# Minibinder design against UPF0102 protein BN582_00935

The target was UPF0102 protein BN582_00935, from Eubacteriales.

Target sequence: MKSQAKGKLGECIARIYLRLHLYKILEKNFRTNTGEIDIIAKKGETIVFVEVKFRTNTEKGLPREAVNYRKQKHIQNTALCYLKYKNCMESDIRFDVIEILNFKITHIKNAF

Starting binder sequence: DAEEALEIFLEFLREHPGAQEVMLDYILEVLDDADDDDEAEAEFLAAAARFFERYRGLGPEEFVRKFEEFVREFLAR

This is the structural model for those sequences.
């Protein structure tokens, strides 16, 4: 399975998971010159910015990777752009990771 | 229920690594057709969960053949 196709599947699974847990999907693949956010969702009054990590058994030997500092900064800057664009700078926000490893979902809330 | 359907879908893929690559190719074809439409994606998941429950007892070769037929019928809708 090609890496772009894996990304699409992982994001689809993550969106379904989020909707089942009563999140409202606000944006998919939100992109600016500062970066990209895989999913922007809302739970209650909190806007949640989600990074999706998808890995299968066919990628043996690769450990779980935290979102590195540079990527965290890109996501945070892109989130700020979203908040300005939607005029919701005062909203409560959260940065989460959804990891799908060997088709097992782990939702890491407040990951960074 | 839909949460159970998602878990059945994921568990089946984990338990059938020999068929996994072929099934994922068909699943990705459906996802490309849905073009990020949330309703279409949810509809596929529900249909796939029913398919898995119906054909849970088949051997892997026969299962993949039935899954191909299922996907082709789903795409023809």
């Amino acid at each position: 399975m090609k890496s772009q196709a894996k990304g699409k599947l992982g994001e689809c699974i993550a969106r379904i998971y989020l909707r089942l847990h009563l999140y409202k999907i606000l944006e998919k693949n939100f992109r600016t010159n500062t970066g990209e956010i895989d999913i922007i969702a809302k739970k209650g009054e909190t806007i949640v910015f989600v990074e999706v990590k998808f890995r299968t058994n066919t990628e043996k030997g690769l450990p779980r990777e935290a979102v590195n500092y540079r990527k965290q900064k890109h996501i945070q800057n892109t989130a700020l752009c979203y908040l300005k664009y939607k005029n919701c700078m005062e909203s409560d926000i959260r940065f989460d990771v959804i990891e799908i490893l060997n088709f097992k979902i782990t939702h890491i809330k407040n990951a960074f | 229920d839909a949460e159970e359907a998602l878990e059945i879908f994921l568990e089946f893929l984990r338990e059938h690594p020999g068929a996994q690559e072929v099934m994922l190719d068909y699943i990705l074809e459906v996802l490309d057709d849905a073009d990020d439409d949330d309703e279409a994606e949810a509809e596929f998941l529900a249909a796939a969960a029913r398919f898995f429950e119906r054909y849970r007892g088949l051997g892997p070769e026969e299962f993949v053949r039935k899954f191909e037929e299922f996907v082709r019928e789903f795409l023809a809708r």

All structures and binding changes described here were predicted by computation, and none was measured.

## 1. L6I+L24H

Bearing the L6I+L24H substitutions, the binder was predicted to bind the target far less strongly than the starting design, which remained the current lead. In that design, binder L6 rested on target I16 and L20, while binder L24 touched target M1 and F103. The candidate could not be placed reliably on the target. Isoleucine branches closer to the backbone than leucine, and histidine is more polar, so either could have disturbed a hydrophobic contact.

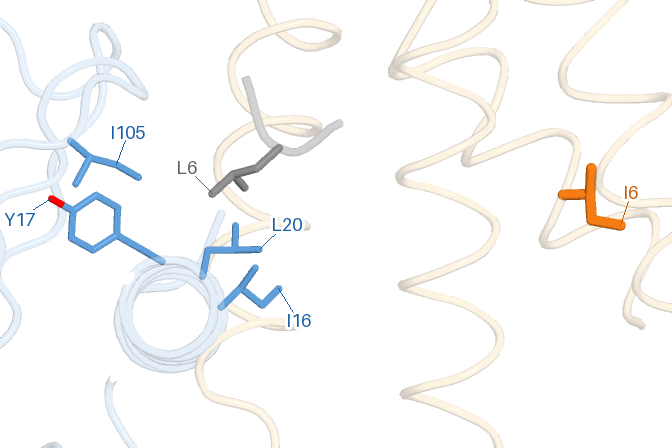
Binder L6I overlaid on the earlier pose near target I16, Y17, L20 and I105, with the old side chain in gray, the new one in orange and target residues in blue. Dashes in these pictures mark polar contacts in a single prediction; the text counts only contacts that most of the models share.

## 2. R14P+L28F+D36E

According to the prediction, the R14P+L28F+D36E variant bound the target far worse than the current lead, and it was dropped. Binder R14 had lain along target N102, F103 and K104 and hydrogen-bonded to the F103 backbone. Binder L28 had touched target M1 and A5, and binder D36 had paired with target R15 and made a backbone hydrogen bond to target K28.

No dependable binding mode emerged. Proline was a plausible cause, since it lacks arginine's hydrogen-bond donors and could distort the first helix, but the bulkier F28 and longer E36 may also have contributed.

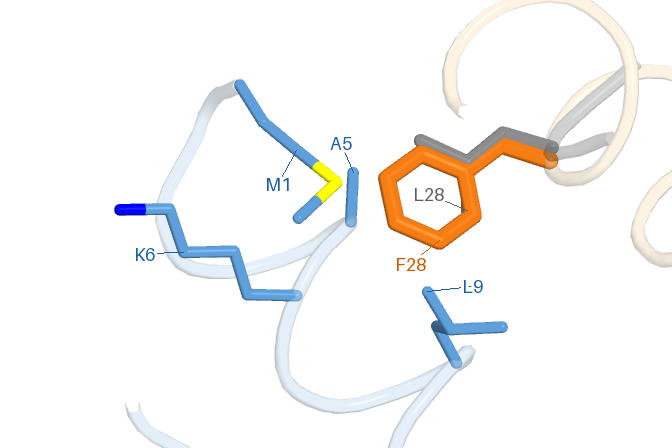
Binder L28F overlaid on the earlier pose near target M1, A5, K6 and L9.

## 3. E41W

With E41W, the binder appeared in the model to bind the target far more tightly. Binder E41, in the third helix, had touched target C12 and formed a salt bridge with target R15. Tryptophan gave up that bridge and spread across target L9, C12 and I16. This face of the target helix is largely nonpolar, and covering it with a broad aromatic ring probably outweighed the lost charge pair.

Elsewhere, binder L10 reached target I13, binder Q20 hydrogen-bonded to target N102, and binder L31 settled against target K8, while binder L28 left target M1. As the only substitution, E41W could be credited with the gain, and this candidate became the current lead.

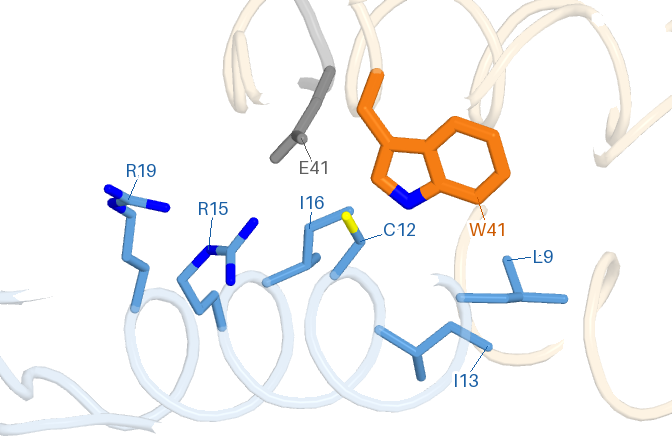
Binder E41W beside target L9, C12, I13, R15, I16 and R19.

## 4. L6N+I27M

The L6N+I27M pair was expected to weaken the complex greatly and was not kept. In the current lead, binder L6 lay against target Y17 and L20, and binder I27 against target L9. The candidate's position on the target was uncertain. Asparagine would have put a small polar amide on a hydrophobic patch, which seemed more disruptive than exchanging isoleucine for methionine, although the two were not tested apart.

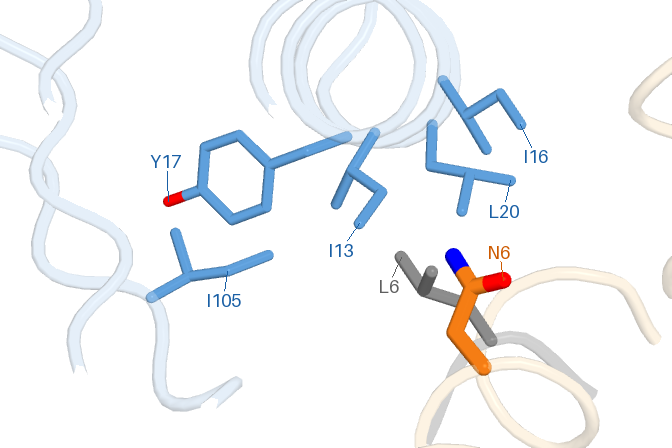
Binder L6N overlaid on the earlier pose near target I13, I16, Y17, L20 and I105.

## 5. A2Y+L13E+L45I

Bearing A2Y+L13E+L45I, the binder had a much lower predicted affinity, so the current lead stood. Binder A2 had only grazed target L20, whereas binder L13 had packed against target F103 and binder L45 against target I16. The model found no convincing arrangement for the new complex. Burying a glutamate against a phenylalanine ring is generally costly, making L13E a reasonable suspect among the three.

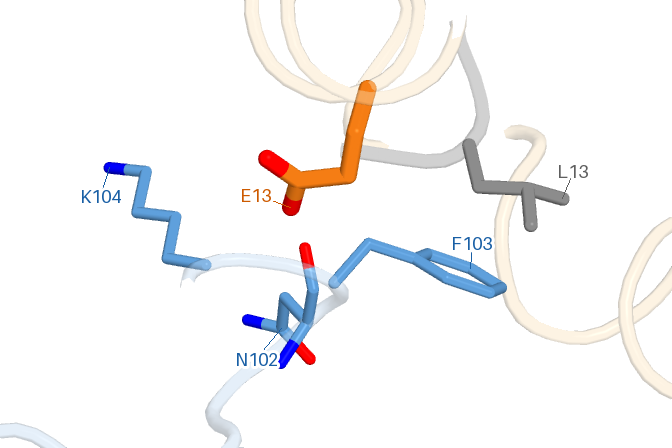
Binder L13E beside target N102, F103 and K104.

## 6. A2Y+P17H

The prediction had the A2Y+P17H variant binding worse than the current lead, and it was set aside. Despite its size, binder Y2 merely brushed target L20, as alanine had. At the start of the binder's second helix, P17 had lightly touched target N57, and histidine held no consistent contact. These small differences did not clearly explain the decline. A2Y was compatible with a defined complex here, suggesting that it alone had not caused the previous candidate's collapse.

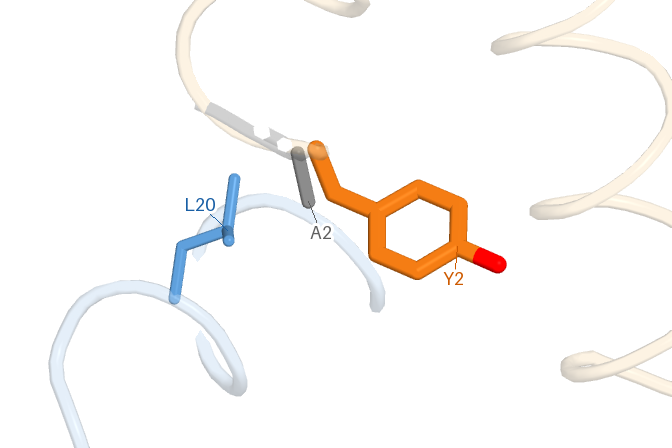
Binder A2Y beside target L20.

## 7. L24M

With L24M, the modelled binder appeared to hold the target about as tightly as before. Binder L24 had rested on target F103, and methionine kept that contact while also reaching target L9. The position evidently tolerated another flexible nonpolar side chain, but the added contact brought no clear benefit. The current lead retained leucine.

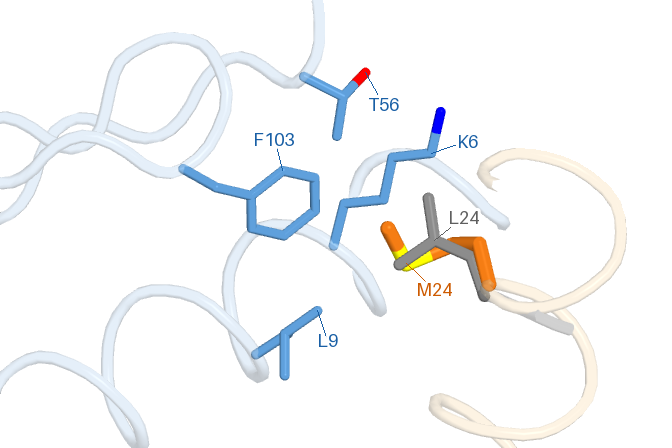
Binder L24M beside target K6, L9, T56 and F103.

## 8. L6K+Q20A+L28I

Together, L6K+Q20A+L28I were expected to leave the complex far weaker, and none was carried forward. Binder L6 had covered target Y17 and L20, binder Q20 had hydrogen-bonded to target N102 while leaning on F103, and binder L28 had met target A5 and L9.

The candidate lacked a trustworthy pose. Lysine brought charge to a nonpolar patch, alanine removed a hydrogen-bonding amide, and isoleucine changed the shape offered to the target helix. Any of these might have mattered.

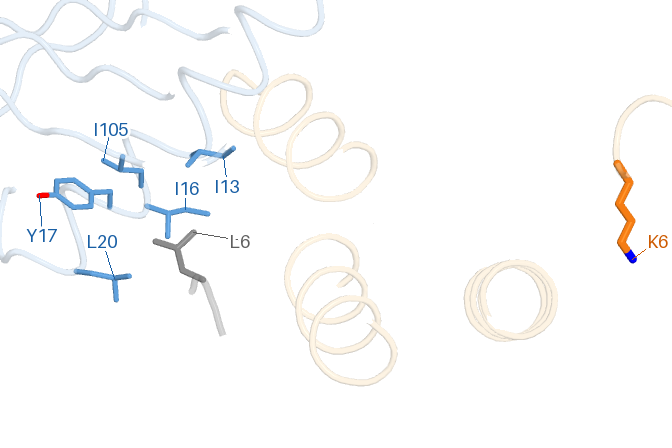
Binder L6K overlaid on the earlier pose near target I13, I16, Y17, L20 and I105.

## 9. P17R+E21D

Bearing P17R+E21D, the binder was computed to bind the target more strongly, and this candidate became the current lead. Where binder P17 had just reached target N57, arginine made light contact with target T56, N57, T58 and N102. Binder position 21 had no persistent target contact as either glutamate or aspartate. Farther away, binder D36 gained a salt bridge with target K28.

Arginine's length and hydrogen-bond donors plausibly suited these polar loops, which histidine had not engaged. The new contacts were faint, however, and an indirect contribution from E21D could not be excluded.

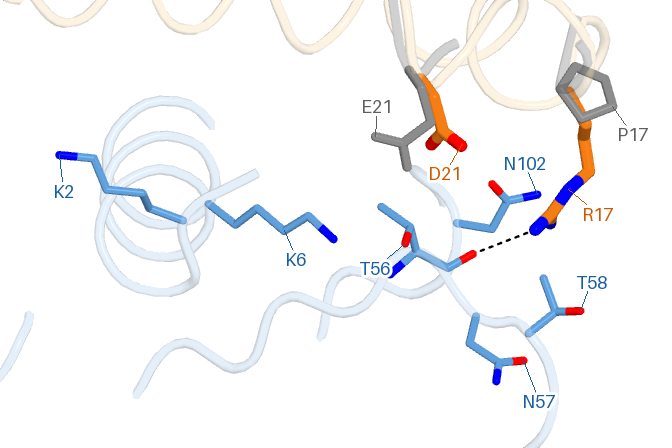
Binder P17R+E21D with target K2, K6, T56, N57, T58 and N102.

## 10. E3A+I27V+D38P

According to the prediction, the E3A+I27V+D38P variant bound far worse than the current lead and was discarded. The shorter binder residues A3 and V27 retained only marginal contact with target L20 and L9, respectively. Binder D38 had formed salt bridges with target R15, R19 and K28, whereas proline simply lay against R19.

Binder Q20 and D36 also lost their hydrogen bonds to target N102 and K28, and binder W41 slipped off target L9. A new salt bridge from binder D32 to target K8 did not compensate. Removing an acid from a cluster of basic target residues probably hurt, alongside the thinner packing.

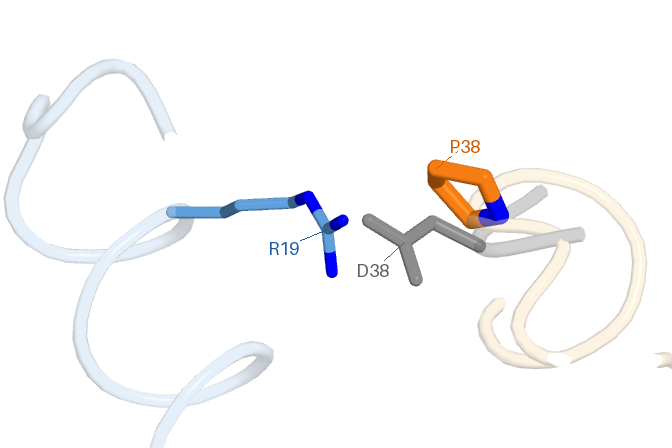
Binder D38P beside target R19, with the old binder overlaid on the new pose.

## 11. R14G+A42L

With R14G+A42L, the binder appeared in the prediction to bind less tightly, leaving the current lead in place. Binder R14 had hydrogen-bonded to the backbone of target F103 and packed against F103 and K104. Glycine, which also tends to destabilize helices, barely reached target N102 and F103. Binder L42 made firmer contact with target I16 than alanine had.

Target R19 switched its salt bridge from binder D38 to binder E39, and binder Q20 lost its hydrogen bond to target N102. The losses around F103 likely exceeded any benefit from the added leucine.

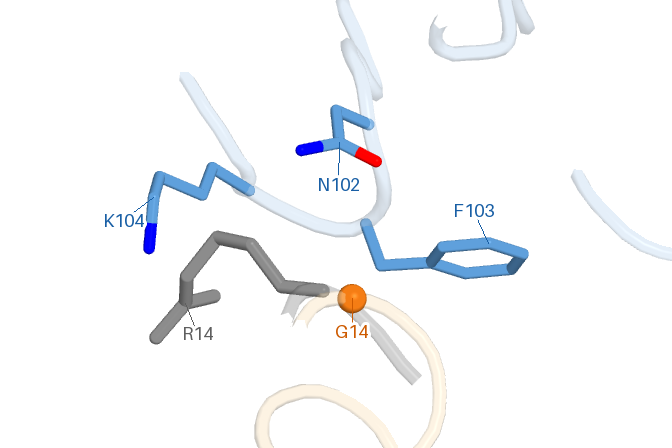
Binder R14G beside target N102, F103 and K104.

## 12. E3R+L24M

The E3R+L24M pair was expected to leave the strength of the complex essentially unchanged, and it was not adopted. Binder E3 had packed against target L20, while arginine hydrogen-bonded to that residue's backbone. Binder M24 again touched both target L9 and F103. Since L24M alone had been neutral earlier, position 3 seemed to tolerate a long side chain of either charge.

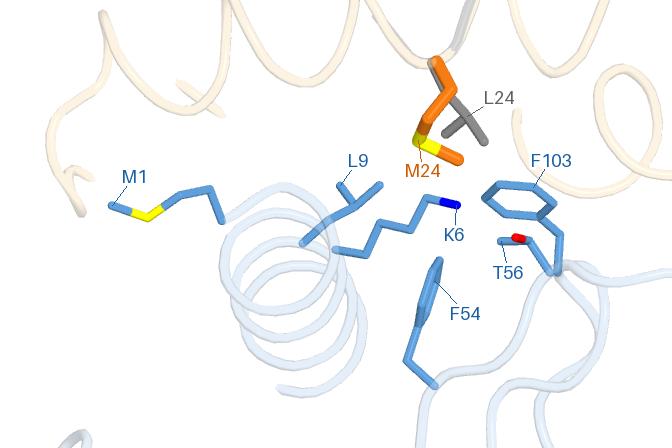
Binder L24M beside target M1, K6, L9, F54, T56 and F103.

## 13. R14T+L28Y

Bearing R14T+L28Y, the binder was predicted to bind far less strongly, so neither substitution was kept. Binder T14 still touched target F103 but lost arginine's hydrogen bond to its backbone and the contact with target K104. Binder Y28 met target M1 and L9, where leucine had met A5 and L9. The hydrogen bond from binder Q20 to target N102 and the salt bridge from binder D36 to target K28 also disappeared.

Threonine was probably too short to stand in for arginine, and tyrosine may have been too bulky beside the target helix. Their separate costs were unresolved.

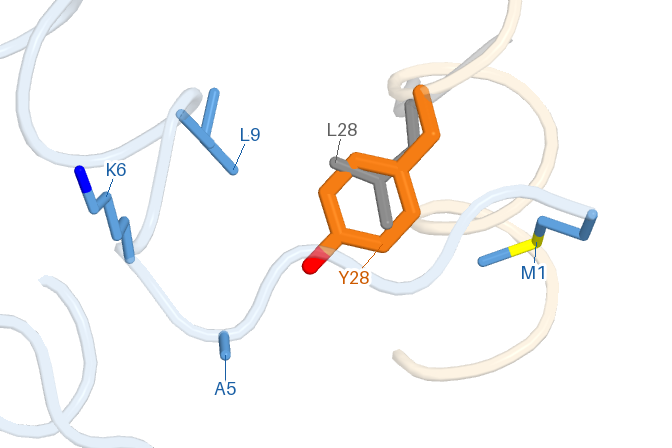
Binder L28Y beside target M1, A5, K6 and L9.

## 14. L13V+R17E

The model had the L13V+R17E variant binding far worse than the current lead, and it was rejected. Binder V13 remained against target F103. Binder E17 skimmed target N57 and N102 but no longer reached T56 or T58. Binder L45 gained contact with target I16, while binder D36 lost its salt bridge to target K28.

These modest changes only partly explained so large a drop. Glutamate could not donate hydrogen bonds to the loops as arginine could, and the smaller valine may have covered F103 less well or weakened the binder's helix.

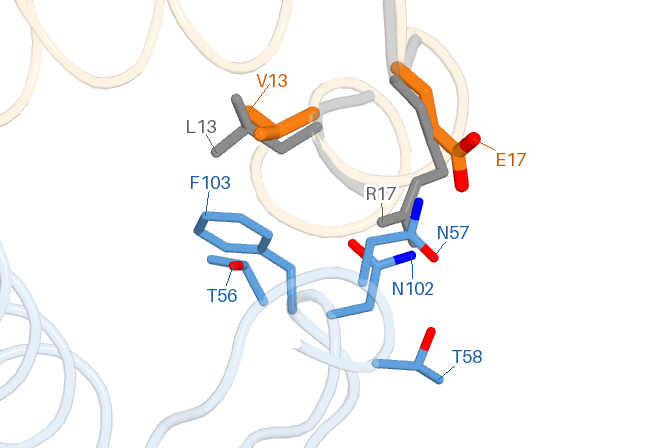
Binder L13V+R17E beside target T56, N57, T58, N102 and F103.

## 15. A2V+L24D+D38S

With A2V+L24D+D38S, the binder's modelled hold on the target appeared far looser, and the current lead was retained. Binder A2 had been peripheral to target L20, but binder L24 had packed against target F103, and binder D38 had paired with target R15, R19 and K28. No reliable pose was obtained. The candidate put a charge at a hydrophobic contact and removed one from a charged contact, and either could have been damaging.

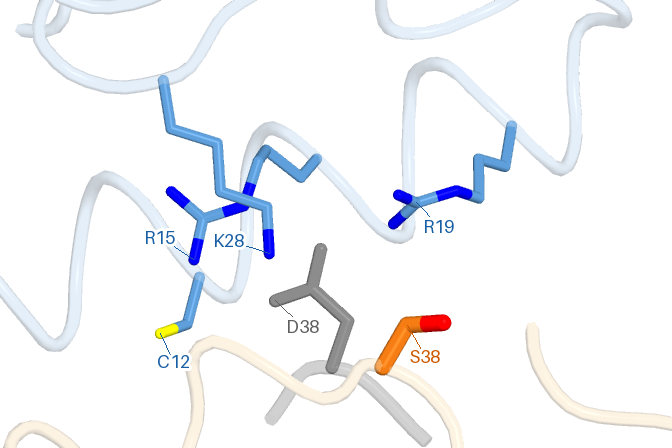
Binder D38S overlaid on the earlier pose near target C12, R15, R19 and K28.

## 16. A2L+L6F+K66R

The A2L+L6F+K66R combination was expected to strengthen the complex, and it became the current lead. Binder L2 packed against target L20, which alanine had scarcely reached. Binder F6 kept leucine's contacts with target Y17 and L20 and extended to I13, I16 and I105. Binder position 66, in the fourth helix, made no lasting target contact before or after. Target R19 again exchanged binder D38 for E39, so that switch accompanied both a loss and a gain.

Fuller coverage of the hydrophobic patch was the likeliest explanation. It fitted the poor showing of candidates with isoleucine, asparagine or lysine at position 6, although no substitution there was tested alone.

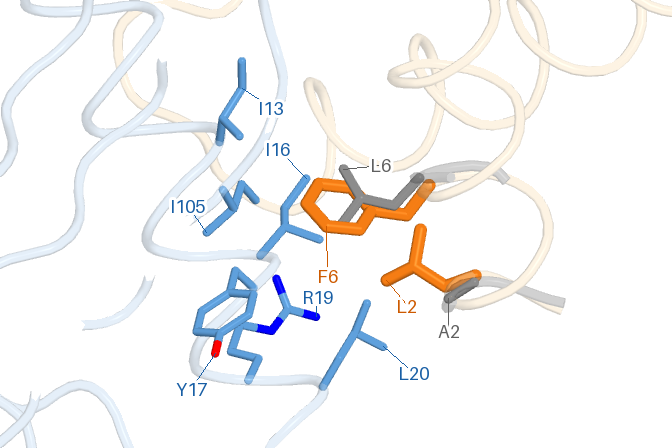
Binder A2L+L6F beside target I13, I16, Y17, R19, L20 and I105.

## The final design and what the predictions favored

The best design overall carried A2L+L6F+P17R+E21D+E41W+K66R. It had a confidently modelled interface and was predicted to bind far more strongly than the starting design.

Final binder sequence: DLEEAFEIFLEFLREHRGAQDVMLDYILEVLDDADDDDEAWAEFLAAAARFFERYRGLGPEEFVRRFEEFVREFLAR

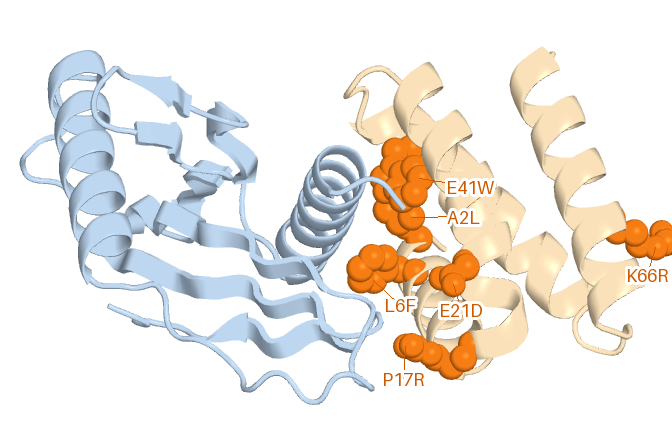
The whole final complex, with the target in pale blue, the binder in pale orange and side chains that differ from the start as orange spheres.

The predictions favored broad hydrophobic coverage of the target helix running from A5 to L20. The clearest evidence was binder W41 over target L9, C12 and I16. Binder F6 supplied another aromatic ring between that helix and target I105, with support along the helix from binder L2, L10, L28 and L31. Around target F103, the favored side chains were leucine at binder position 13 and leucine or methionine at 24.

The polar edges called for specific partners. In the final model, binder R14 hydrogen-bonded to the backbone of target F103, binder R17 to the backbone of target T56, and both R17 and Q20 to target N102. Acidic binder residues D36, D38 and E39 complemented the basic cluster of target R15, R19 and K28.

The predictions disfavored candidates with polar or charged residues at binder positions 6, 13 or 24, aromatic rings at 28, replacements for R14, glutamate at 17, or no acid at 38. These warnings all came from combined substitutions, so they were less certain than the preference for tryptophan at 41.